The target is a DUF4304 domain-containing protein from Flavobacteriaceae.

Target sequence: MQSKEFKKLVESNSQKLNLEKYKTAFYAESEDSIVFLILRRSGYSSKYYLRLKTEIKPFKNDLDKEEFVKHDIADILLSLDSESPEIFDLENSLTDSERSEKMENFFTTTVKEWINNMLSKKSISDKHNYENLFLLPYTKSKLGFK

Starting binder sequence: SEEKYVNALVLNGMNYVNHYSYLGGLFKDGKYIFTPELVKAAEDHIREYAKELKLSKESEEETLKRFREWVASQ

Modelled complex:
Amino acid sequence: MQSKEFKKLVESNSQKLNLEKYKTAFYAESEDSIVFLILRRSGYSSKYYLRLKTEIKPFKNDLDKEEFVKHDIADILLSLDSESPEIFDLENSLTDSERSEKMENFFTTTVKEWINNMLSKKSISDKHNYENLFLLPYTKSKLGFK
Amino acid sequence: SEEKYVNALVLNGMNYVNHYSYLGGLFKDGKYIFTPELVKAAEDHIREYAKELKLSKESEEETLKRFREWVASQ
Repeated sequence: MQSKEFKKLVESNSQKLNLEKYKTAFYAESEDSIVFLILRRSGYSSKYYLRLKTEIKPFKNDLDKEEFVKHDIADILLSLDSESPEIFDLENSLTDSERSEKMENFFTTTVKEWINNMLSKKSISDKHNYENLFLLPYTKSKLGFK
Repeated sequence: SEEKYVNALVLNGMNYVNHYSYLGGLFKDGKYIFTPELVKAAEDHIREYAKELKLSKESEEETLKRFREWVASQ
């Protein structure tokens, strides 16, 4: 699958989750947080990262979406590609059909679940010790953790 | 396999220096500035989580190596 087709595949699946669009990024917002889904390309290969970036309310300042999307900065920063790395490596032997099917399943299960979890302070608090969710000292303090 | 922990901790260390620089207003000419003190704090944070996870010494050293290489490339 070529990069252009892959980006469209990610965009189509992001739209199926009813996410709002900001430039090339997709996001959802709740009373607790804003969550961005961002596709990044590796500087070294045709491998991609699917970043899930969460900023917990209240914000220090009004959120600058341009700055927030531009950099890998977040109260919580995840790379969801790590849960299905074969989908995001365009140099492997997956056919376009296999990649599309795996992507749809990944978005409707794993990606959807993570977005819903990050939209709720209660869900974040219940999962703070999950093996792939390492909280910064700043984020722990913001959530009231020790 | 400890590889998933190493990958997640490297990303966490990257977020540490970027986010702390953002919050502290540590940028100049459109770039975030990573002071030696901030980089050390991020490394200490990595070591604290490696200890909590009981990662092997090899995995902790790989995490710090990859984090330092990323910092150097910025």

All structures and effects described here are computed, and none has been confirmed by experiment.

## Variant 1: L9F/N15L

L9F/N15L is predicted to bind far worse than its parent, the starting design. In the parent's first helix, Leu9 rests against target Phe134, while Asn15 hydrogen-bonds to the backbone of target Ala74 and touches Leu77. Leucine cannot supply that side-chain bond, but the variant cannot be placed reliably on the target, so the cause remains uncertain.

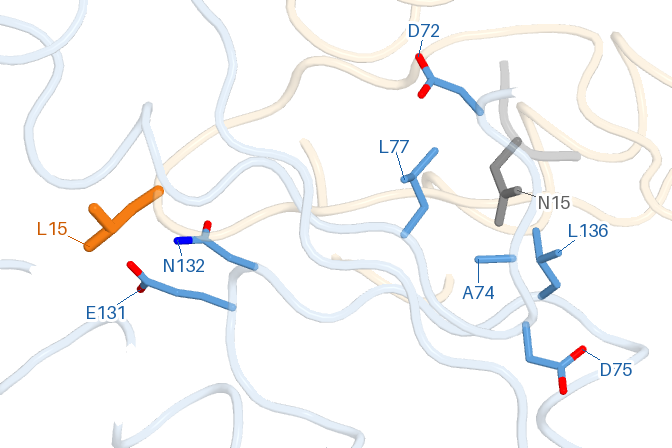
N15L laid onto the parent's pose, with the old side chain in gray, the new one in orange and target residues, including Ala74 and Leu77, in blue. Only one of the repeated predictions is pictured each time, with dashes for its possible hydrogen bonds; the text goes by what most predictions agree on, which may be fewer bonds.

## Variant 2: L11K/N12Q

The predicted effect of L11K/N12Q is negative. Binder Leu11 lies across target strand residues Leu77, Leu78 and Ser79, whereas lysine gives up this packing and brings a positive charge near target Arg51. Binder Gln12 preserves the packing and backbone hydrogen bond to target Phe134, making Lys11 the likelier liability. The bond from binder His19 to target Asp75 also disappears.

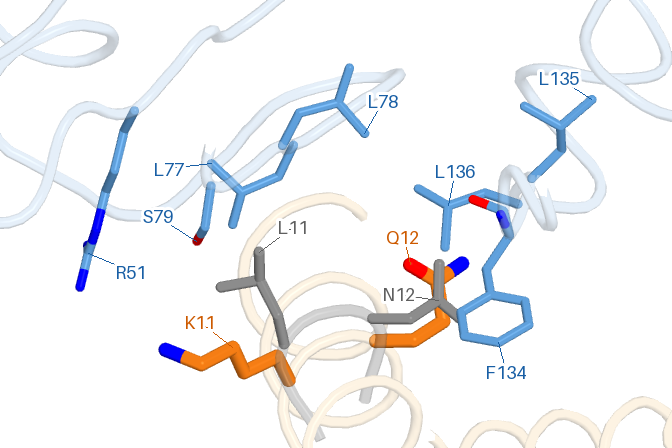
L11K/N12Q with target Arg51, Leu77, Leu78, Ser79 and Phe134.

## Variant 3: H19K/L53M

H19K/L53M is predicted to improve binding greatly, and this variant becomes the parent. Where binder His19 hydrogen-bonds to target Asp75, Lys19 forms salt bridges with Glu55 and Asp75 while still lying against target Ile73, Leu136 and Tyr138. In the binder's second helix, Met53 meets target Phe134 as leucine does. Pairing a flexible cation with the acidic site probably explains the gain, although neither replacement is tested alone.

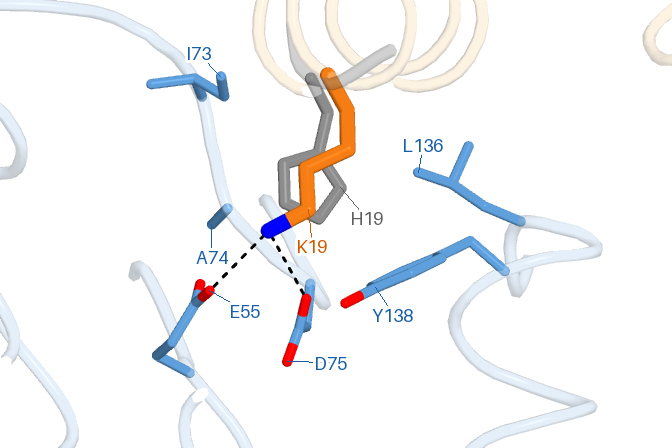
H19K among target Glu55, Ile73, Asp75, Leu136 and Tyr138.

## Variant 4: K4S/N18E

K4S/N18E leaves predicted binding essentially unchanged, and the parent is kept. Binder Lys4 only grazes target Glu83 and Asn132, so serine has little to lose. Binder Asn18 touches target Ile73 and bonds to the Asp72 backbone, whereas Glu18 sits against the like-charged Asp72. New packing elsewhere, including binder His45 against target Leu136, may offset that mismatch.

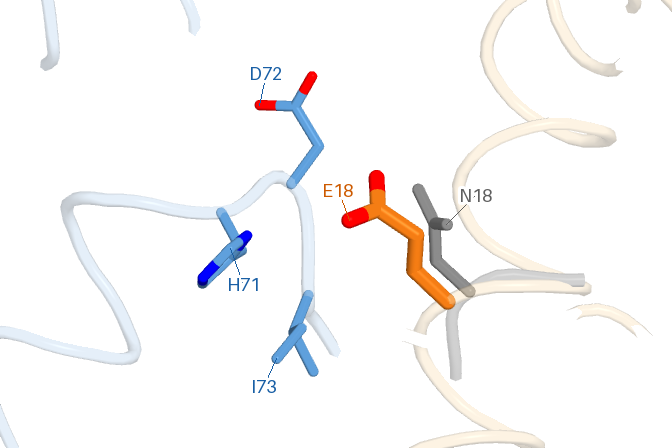
N18E beside target His71, Asp72 and Ile73.

## Variant 5: K19Y/Y49V

The predicted effect of K19Y/Y49V is neutral, and neither replacement is retained. Binder Tyr19 substitutes hydrogen bonds for the salt bridges to target Glu55 and Asp75, suggesting that a long, uncharged donor can also serve here. In the second helix, binder Val49 still touches target Phe134 but lacks the tyrosine's bonds to Lys140 and the Leu135 backbone. A gain at one position could mask a loss at the other.

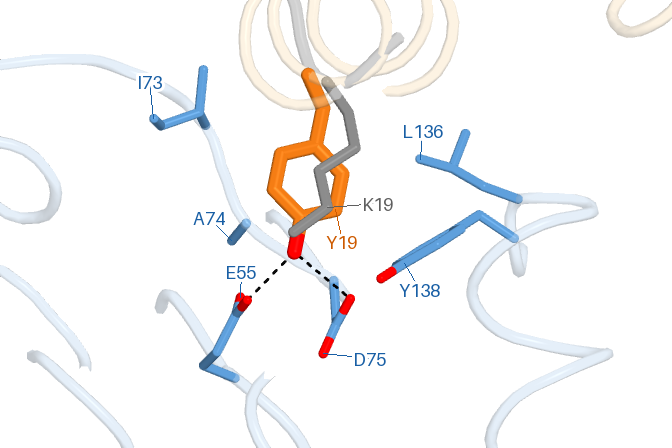
K19Y with target Glu55, Ile73, Ala74, Asp75 and Tyr138.

## Variant 6: L9F/Y49V

L9F/Y49V is predicted to impair binding. Both new side chains contact target Phe134, but the hydrogen bonds of binder Tyr49 are again lost. Since Y49V is tolerated alongside K19Y and L9F also appears in variant 1, the bulkier ring at binder position 9 is the more likely cause.

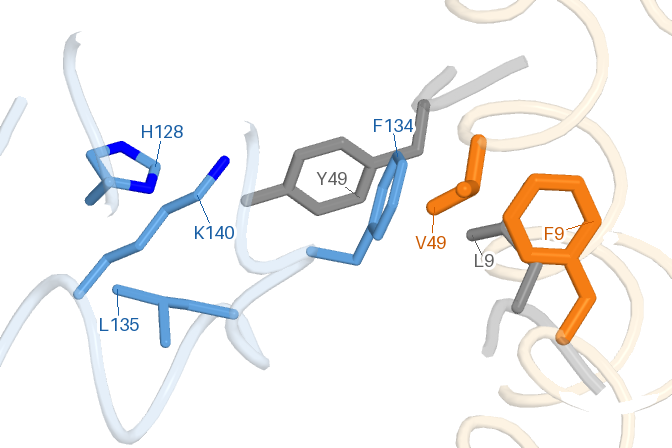
L9F/Y49V near target Phe134, Leu135 and Lys140.

## Variant 7: K4R/Y16K

For K4R/Y16K, the predicted effect is strongly negative. Binder Arg4 gains a salt bridge to target Glu83. However, binder Tyr16 covers target Leu136 and Pro137, and lysine reaches only Leu136. Trading a broad ring for a charged chain on this nonpolar surface plausibly costs more than a peripheral salt bridge returns.

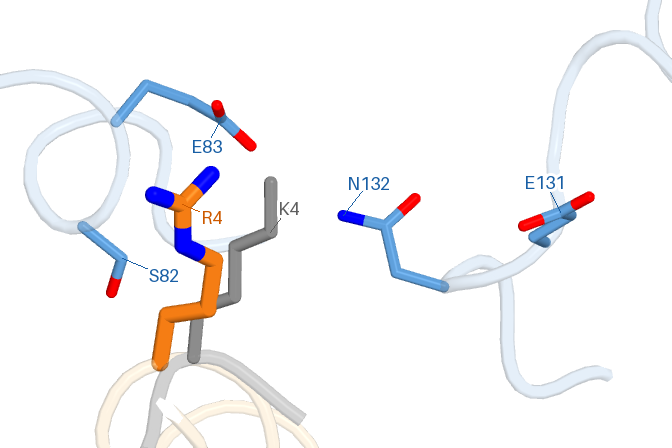
K4R near target Ser82, Glu83 and Asn132.

## Variant 8: Y16W/Y32W

The Y16W/Y32W variant is predicted to bind worse. Binder Trp16 retains contact with target Leu136 and Pro137. In the parent's loop, Tyr32 hydrogen-bonds to target Glu67 and leans on His71, whereas tryptophan merely brushes His71. The weakened loop contact may account for the decline, though a cost from Trp16 cannot be excluded.

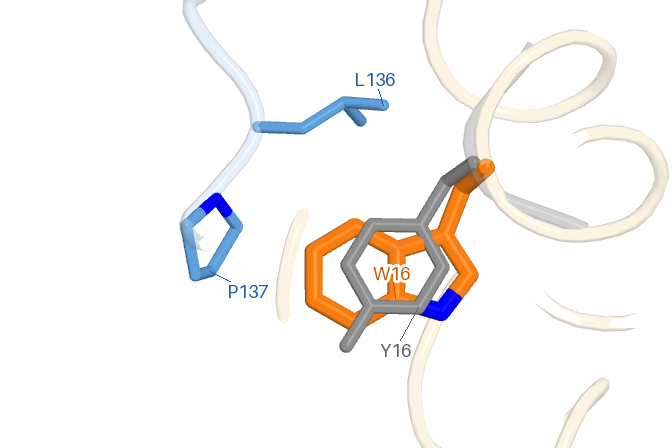
Y16W with target Leu136 and Pro137.

## Variant 9: L9Q/K19L

L9Q/K19L is predicted to impair binding severely. No dependable bound arrangement emerges, so any explanation rests on the parent. Leucine at binder position 19 offers target Glu55 and Asp75 neither a charge nor a side-chain donor, and glutamine at position 9 makes a nonpolar partner of target Phe134 polar. Either could contribute.

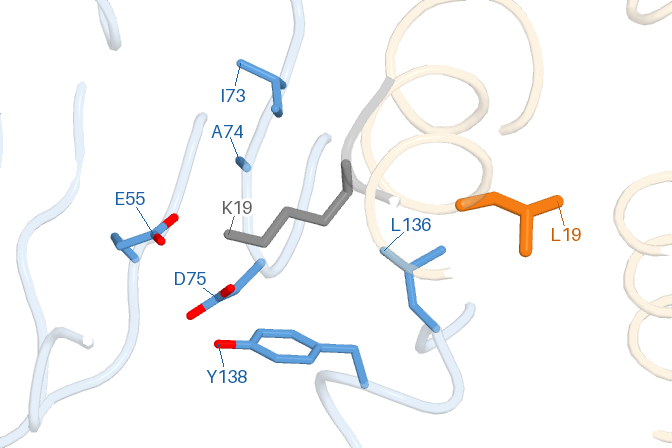
K19L laid onto the parent's pose, with target Glu55, Asp75 and Tyr138.

## Variant 10: L11F/Y20H

With L11F/Y20H, the design is predicted to bind much worse. Binder Phe11 keeps the leucine's strand contacts and adds target Arg51. Binder Tyr20 lies against target Tyr138 and bonds to its backbone, but histidine abandons that residue for Leu136. Binder Asn18 also loses its bond to target Asp72. These losses may outweigh the added packing, or the larger Phe11 may itself fit poorly.

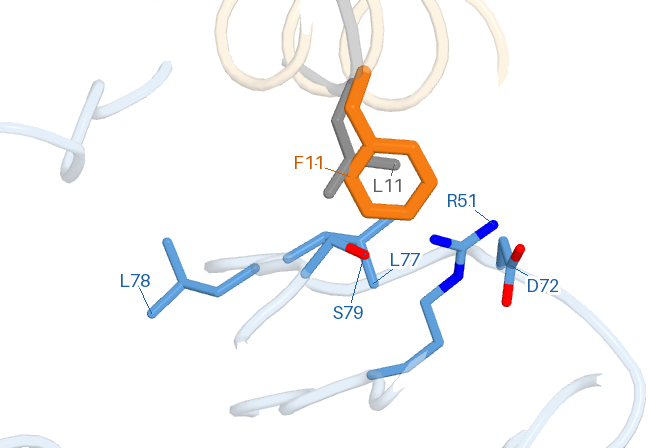
L11F with target Arg51, Leu77, Leu78 and Ser79.

## Variant 11: K4S/M53V

K4S/M53V makes no appreciable difference to predicted binding and is not carried forward. Serine removes the marginal contacts of binder Lys4, and Val53 maintains the methionine's contact with target Phe134. Binder position 53 therefore seems to accept nonpolar side chains of different sizes.

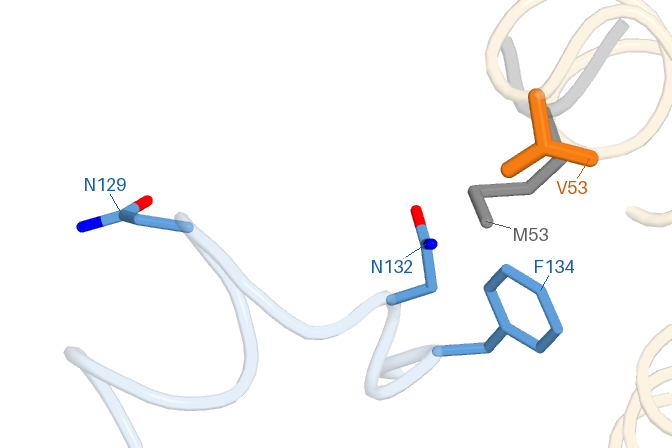
M53V near target Asn129, Asn132 and Phe134.

## Variant 12: L11D/Y16F

L11D/Y16F has a negative predicted effect. Binder Asp11 forms a salt bridge with target Arg51 and hydrogen bonds with Ser79, but forfeits the leucine's packing along the strand. Binder Phe16 still covers target Leu136 and Pro137. Polar bonds thus appear a poor substitute for nonpolar contact at position 11, although the missing Tyr16 hydroxyl may also matter.

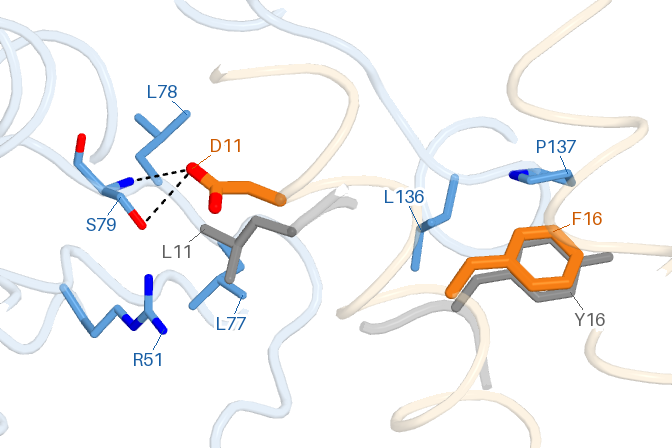
L11D/Y16F with target Arg51, Leu77, Ser79, Leu136 and Pro137.

## Variant 13: F27K/K54G

F27K/K54G is predicted to bind better and becomes the new parent. Binder loop residue 27 exchanges an aromatic contact with target His71 for a salt bridge to Glu67, on a target helix. Elsewhere, binder Leu11 shifts from target Ser79 to Arg51, and binder His45 meets target Leu136. The new charge pair is the simplest explanation. Binder position 54 has no persistent target contact before or after, though glycine could act indirectly through its loop.

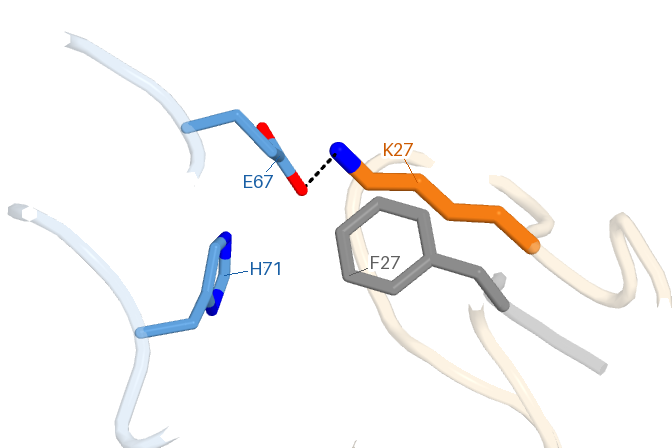
F27K beside target Glu67 and His71.

## Variant 14: L11H/L23A

The predicted effect of L11H/L23A is sharply negative. In the parent, Leu11 contacts target Arg51 and Leu77, and Leu23, farther along the same helix, contacts target Lys60 and Tyr138. A more polar histidine and a shorter alanine might weaken both patches, but the variant's position on the target is too uncertain to show this.

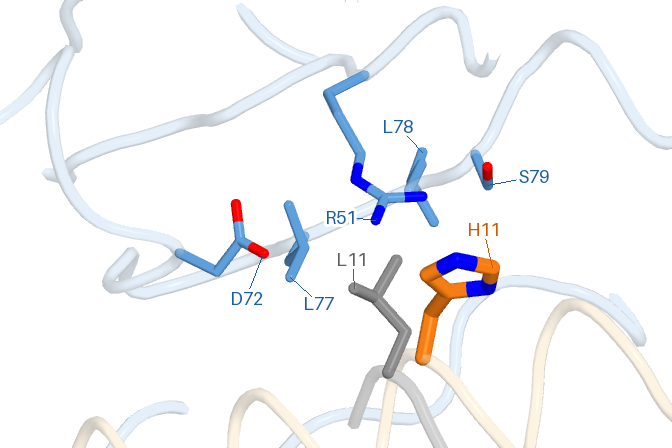
L11H with target Arg51, Leu77 and Ser79.

## Variant 15: L9Q/Y20F

L9Q/Y20F is predicted to bind far worse. Binder Gln9 still touches target Phe134, though with a polar side chain. Binder Phe20 stays against target Tyr138 but lacks the hydroxyl needed to bond to its backbone. Either change could be costly, consistent with variants 9 and 10, and a new salt bridge from binder Lys4 to target Glu83 does not compensate.

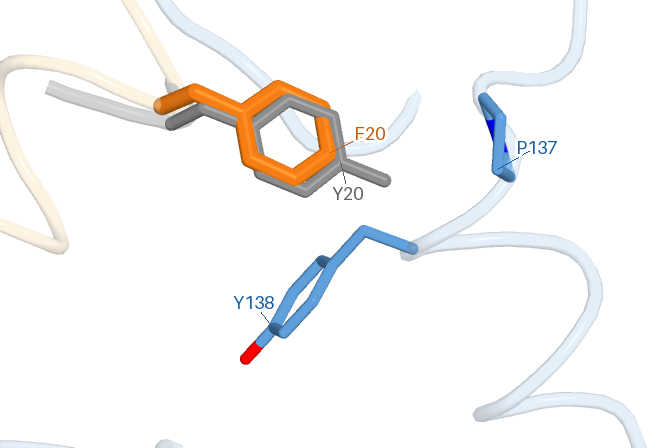
Y20F beside target Pro137 and Tyr138.

## Variant 16: Y16M/Y32I

Y16M/Y32I is predicted to impair binding. Binder Met16 keeps target Leu136 but loses Pro137. Binder Tyr32 bonds to target Glu67 and lies against His71 and Ile73, whereas isoleucine only skims Ile73. Flat rings seem to cover these surfaces better than aliphatic chains, though the two effects cannot be separated.

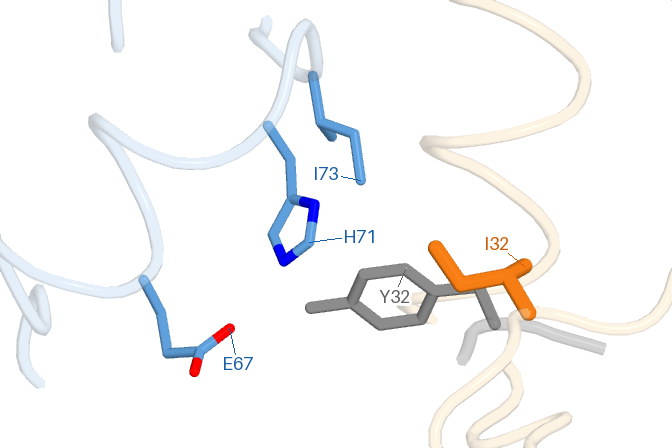
Y32I with target Glu67, His71 and Ile73.

## Variant 17: Y32F/Y49W

Y32F/Y49W is predicted to bind about as well as the parent, which is retained. Binder Phe32 loses the bond to target Glu67 but stays against His71 and Ile73, suggesting that the ring matters more than its hydroxyl. Binder Trp49 reproduces the tyrosine's contact with target Phe134 and its hydrogen bond to the Leu135 backbone.

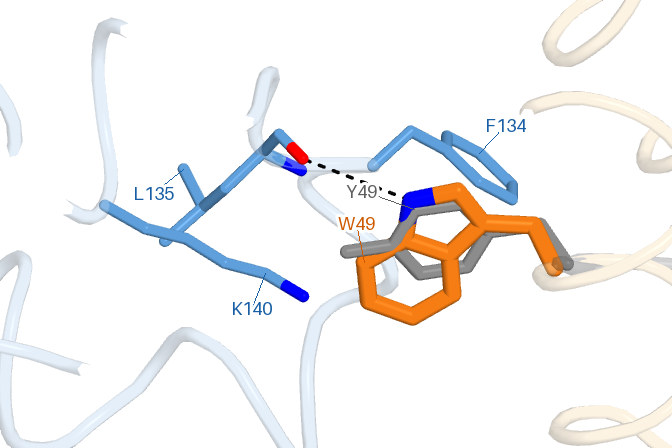
Y49W near target Phe134, Leu135 and Lys140.

## Variant 18: Y16W/Y32R

A large negative effect is predicted for Y16W/Y32R. Binder Arg32 forms a salt bridge with target Glu67 but surrenders the packing against His71 and Ile73, again pointing to the value of the original ring. Binder Trp16 keeps target Leu136 and Pro137, yet both variants containing it fall behind, so its bulk may contribute.

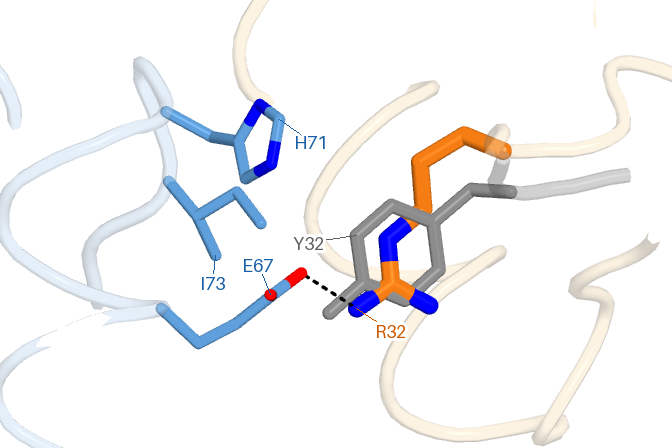
Y32R with target Glu67, His71 and Ile73.

## Variant 19: L9V/Y49D

L9V/Y49D is predicted to bind worse. Both shorter side chains still reach target Phe134, but binder Asp49 lacks the tyrosine's bond to the backbone of target Leu135. Because variant 5 tolerates losing that bond, thinner nonpolar cover of Phe134 or a charge beside its ring may be the larger problem.

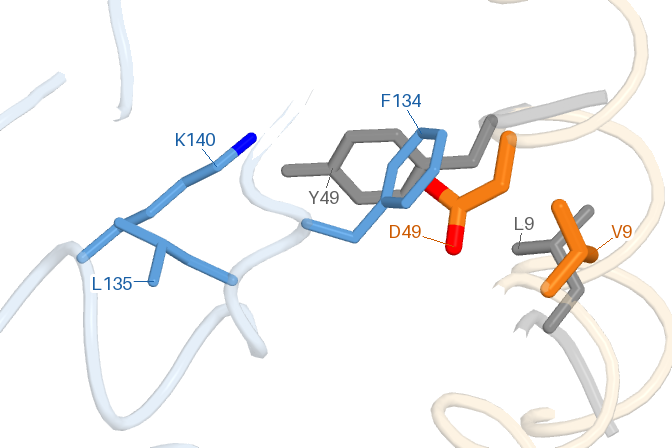
L9V/Y49D near target Phe134, Leu135 and Lys140.

## Final design

The best design overall is variant 13, which carries H19K/F27K/L53M/K54G and is predicted to bind far better than the starting design.

Final binder sequence: SEEKYVNALVLNGMNYVNKYSYLGGLKKDGKYIFTPELVKAAEDHIREYAKEMGLSKESEEETLKRFREWVASQ

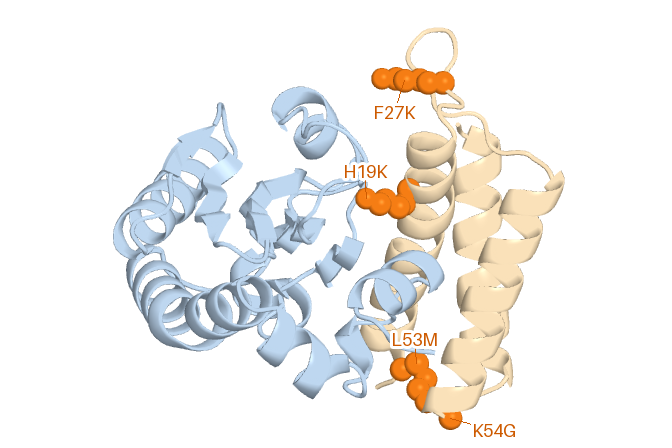
The final complex, with the target in pale blue, the binder in pale orange and side chains that differ from the start as orange spheres.

## What the predictions favor

The predictions favor a binder that complements the target's acidic residues while covering its nonpolar patches. Binder position 19 suits a long donor, lysine or apparently tyrosine, facing target Glu55 and Asp75, and position 27 suits a lysine facing target Glu67.

Target Phe134 is enclosed by binder Ala8, Leu9, Asn12, Tyr49 and Met53. Leucine is preferred at position 9, while 49 and 53 tolerate other hydrophobic residues. Binder Leu11 suits target Leu77, binder Tyr16 suits target Leu136 and Pro137, and tyrosine or phenylalanine at binder position 32 suits target His71 and Ile73. Binder Asn12, Asn15 and Tyr20 supply hydrogen bonds to the target backbone that appear worth keeping.

Because every replacement is tested in a pair, these preferences are inferences. The predictions disfavor polar or resized side chains at binder positions 9 and 11, departures from tyrosine at 16 and 20, a purely nonpolar residue at 19, and salt bridges gained at the expense of packing at 11 or 32.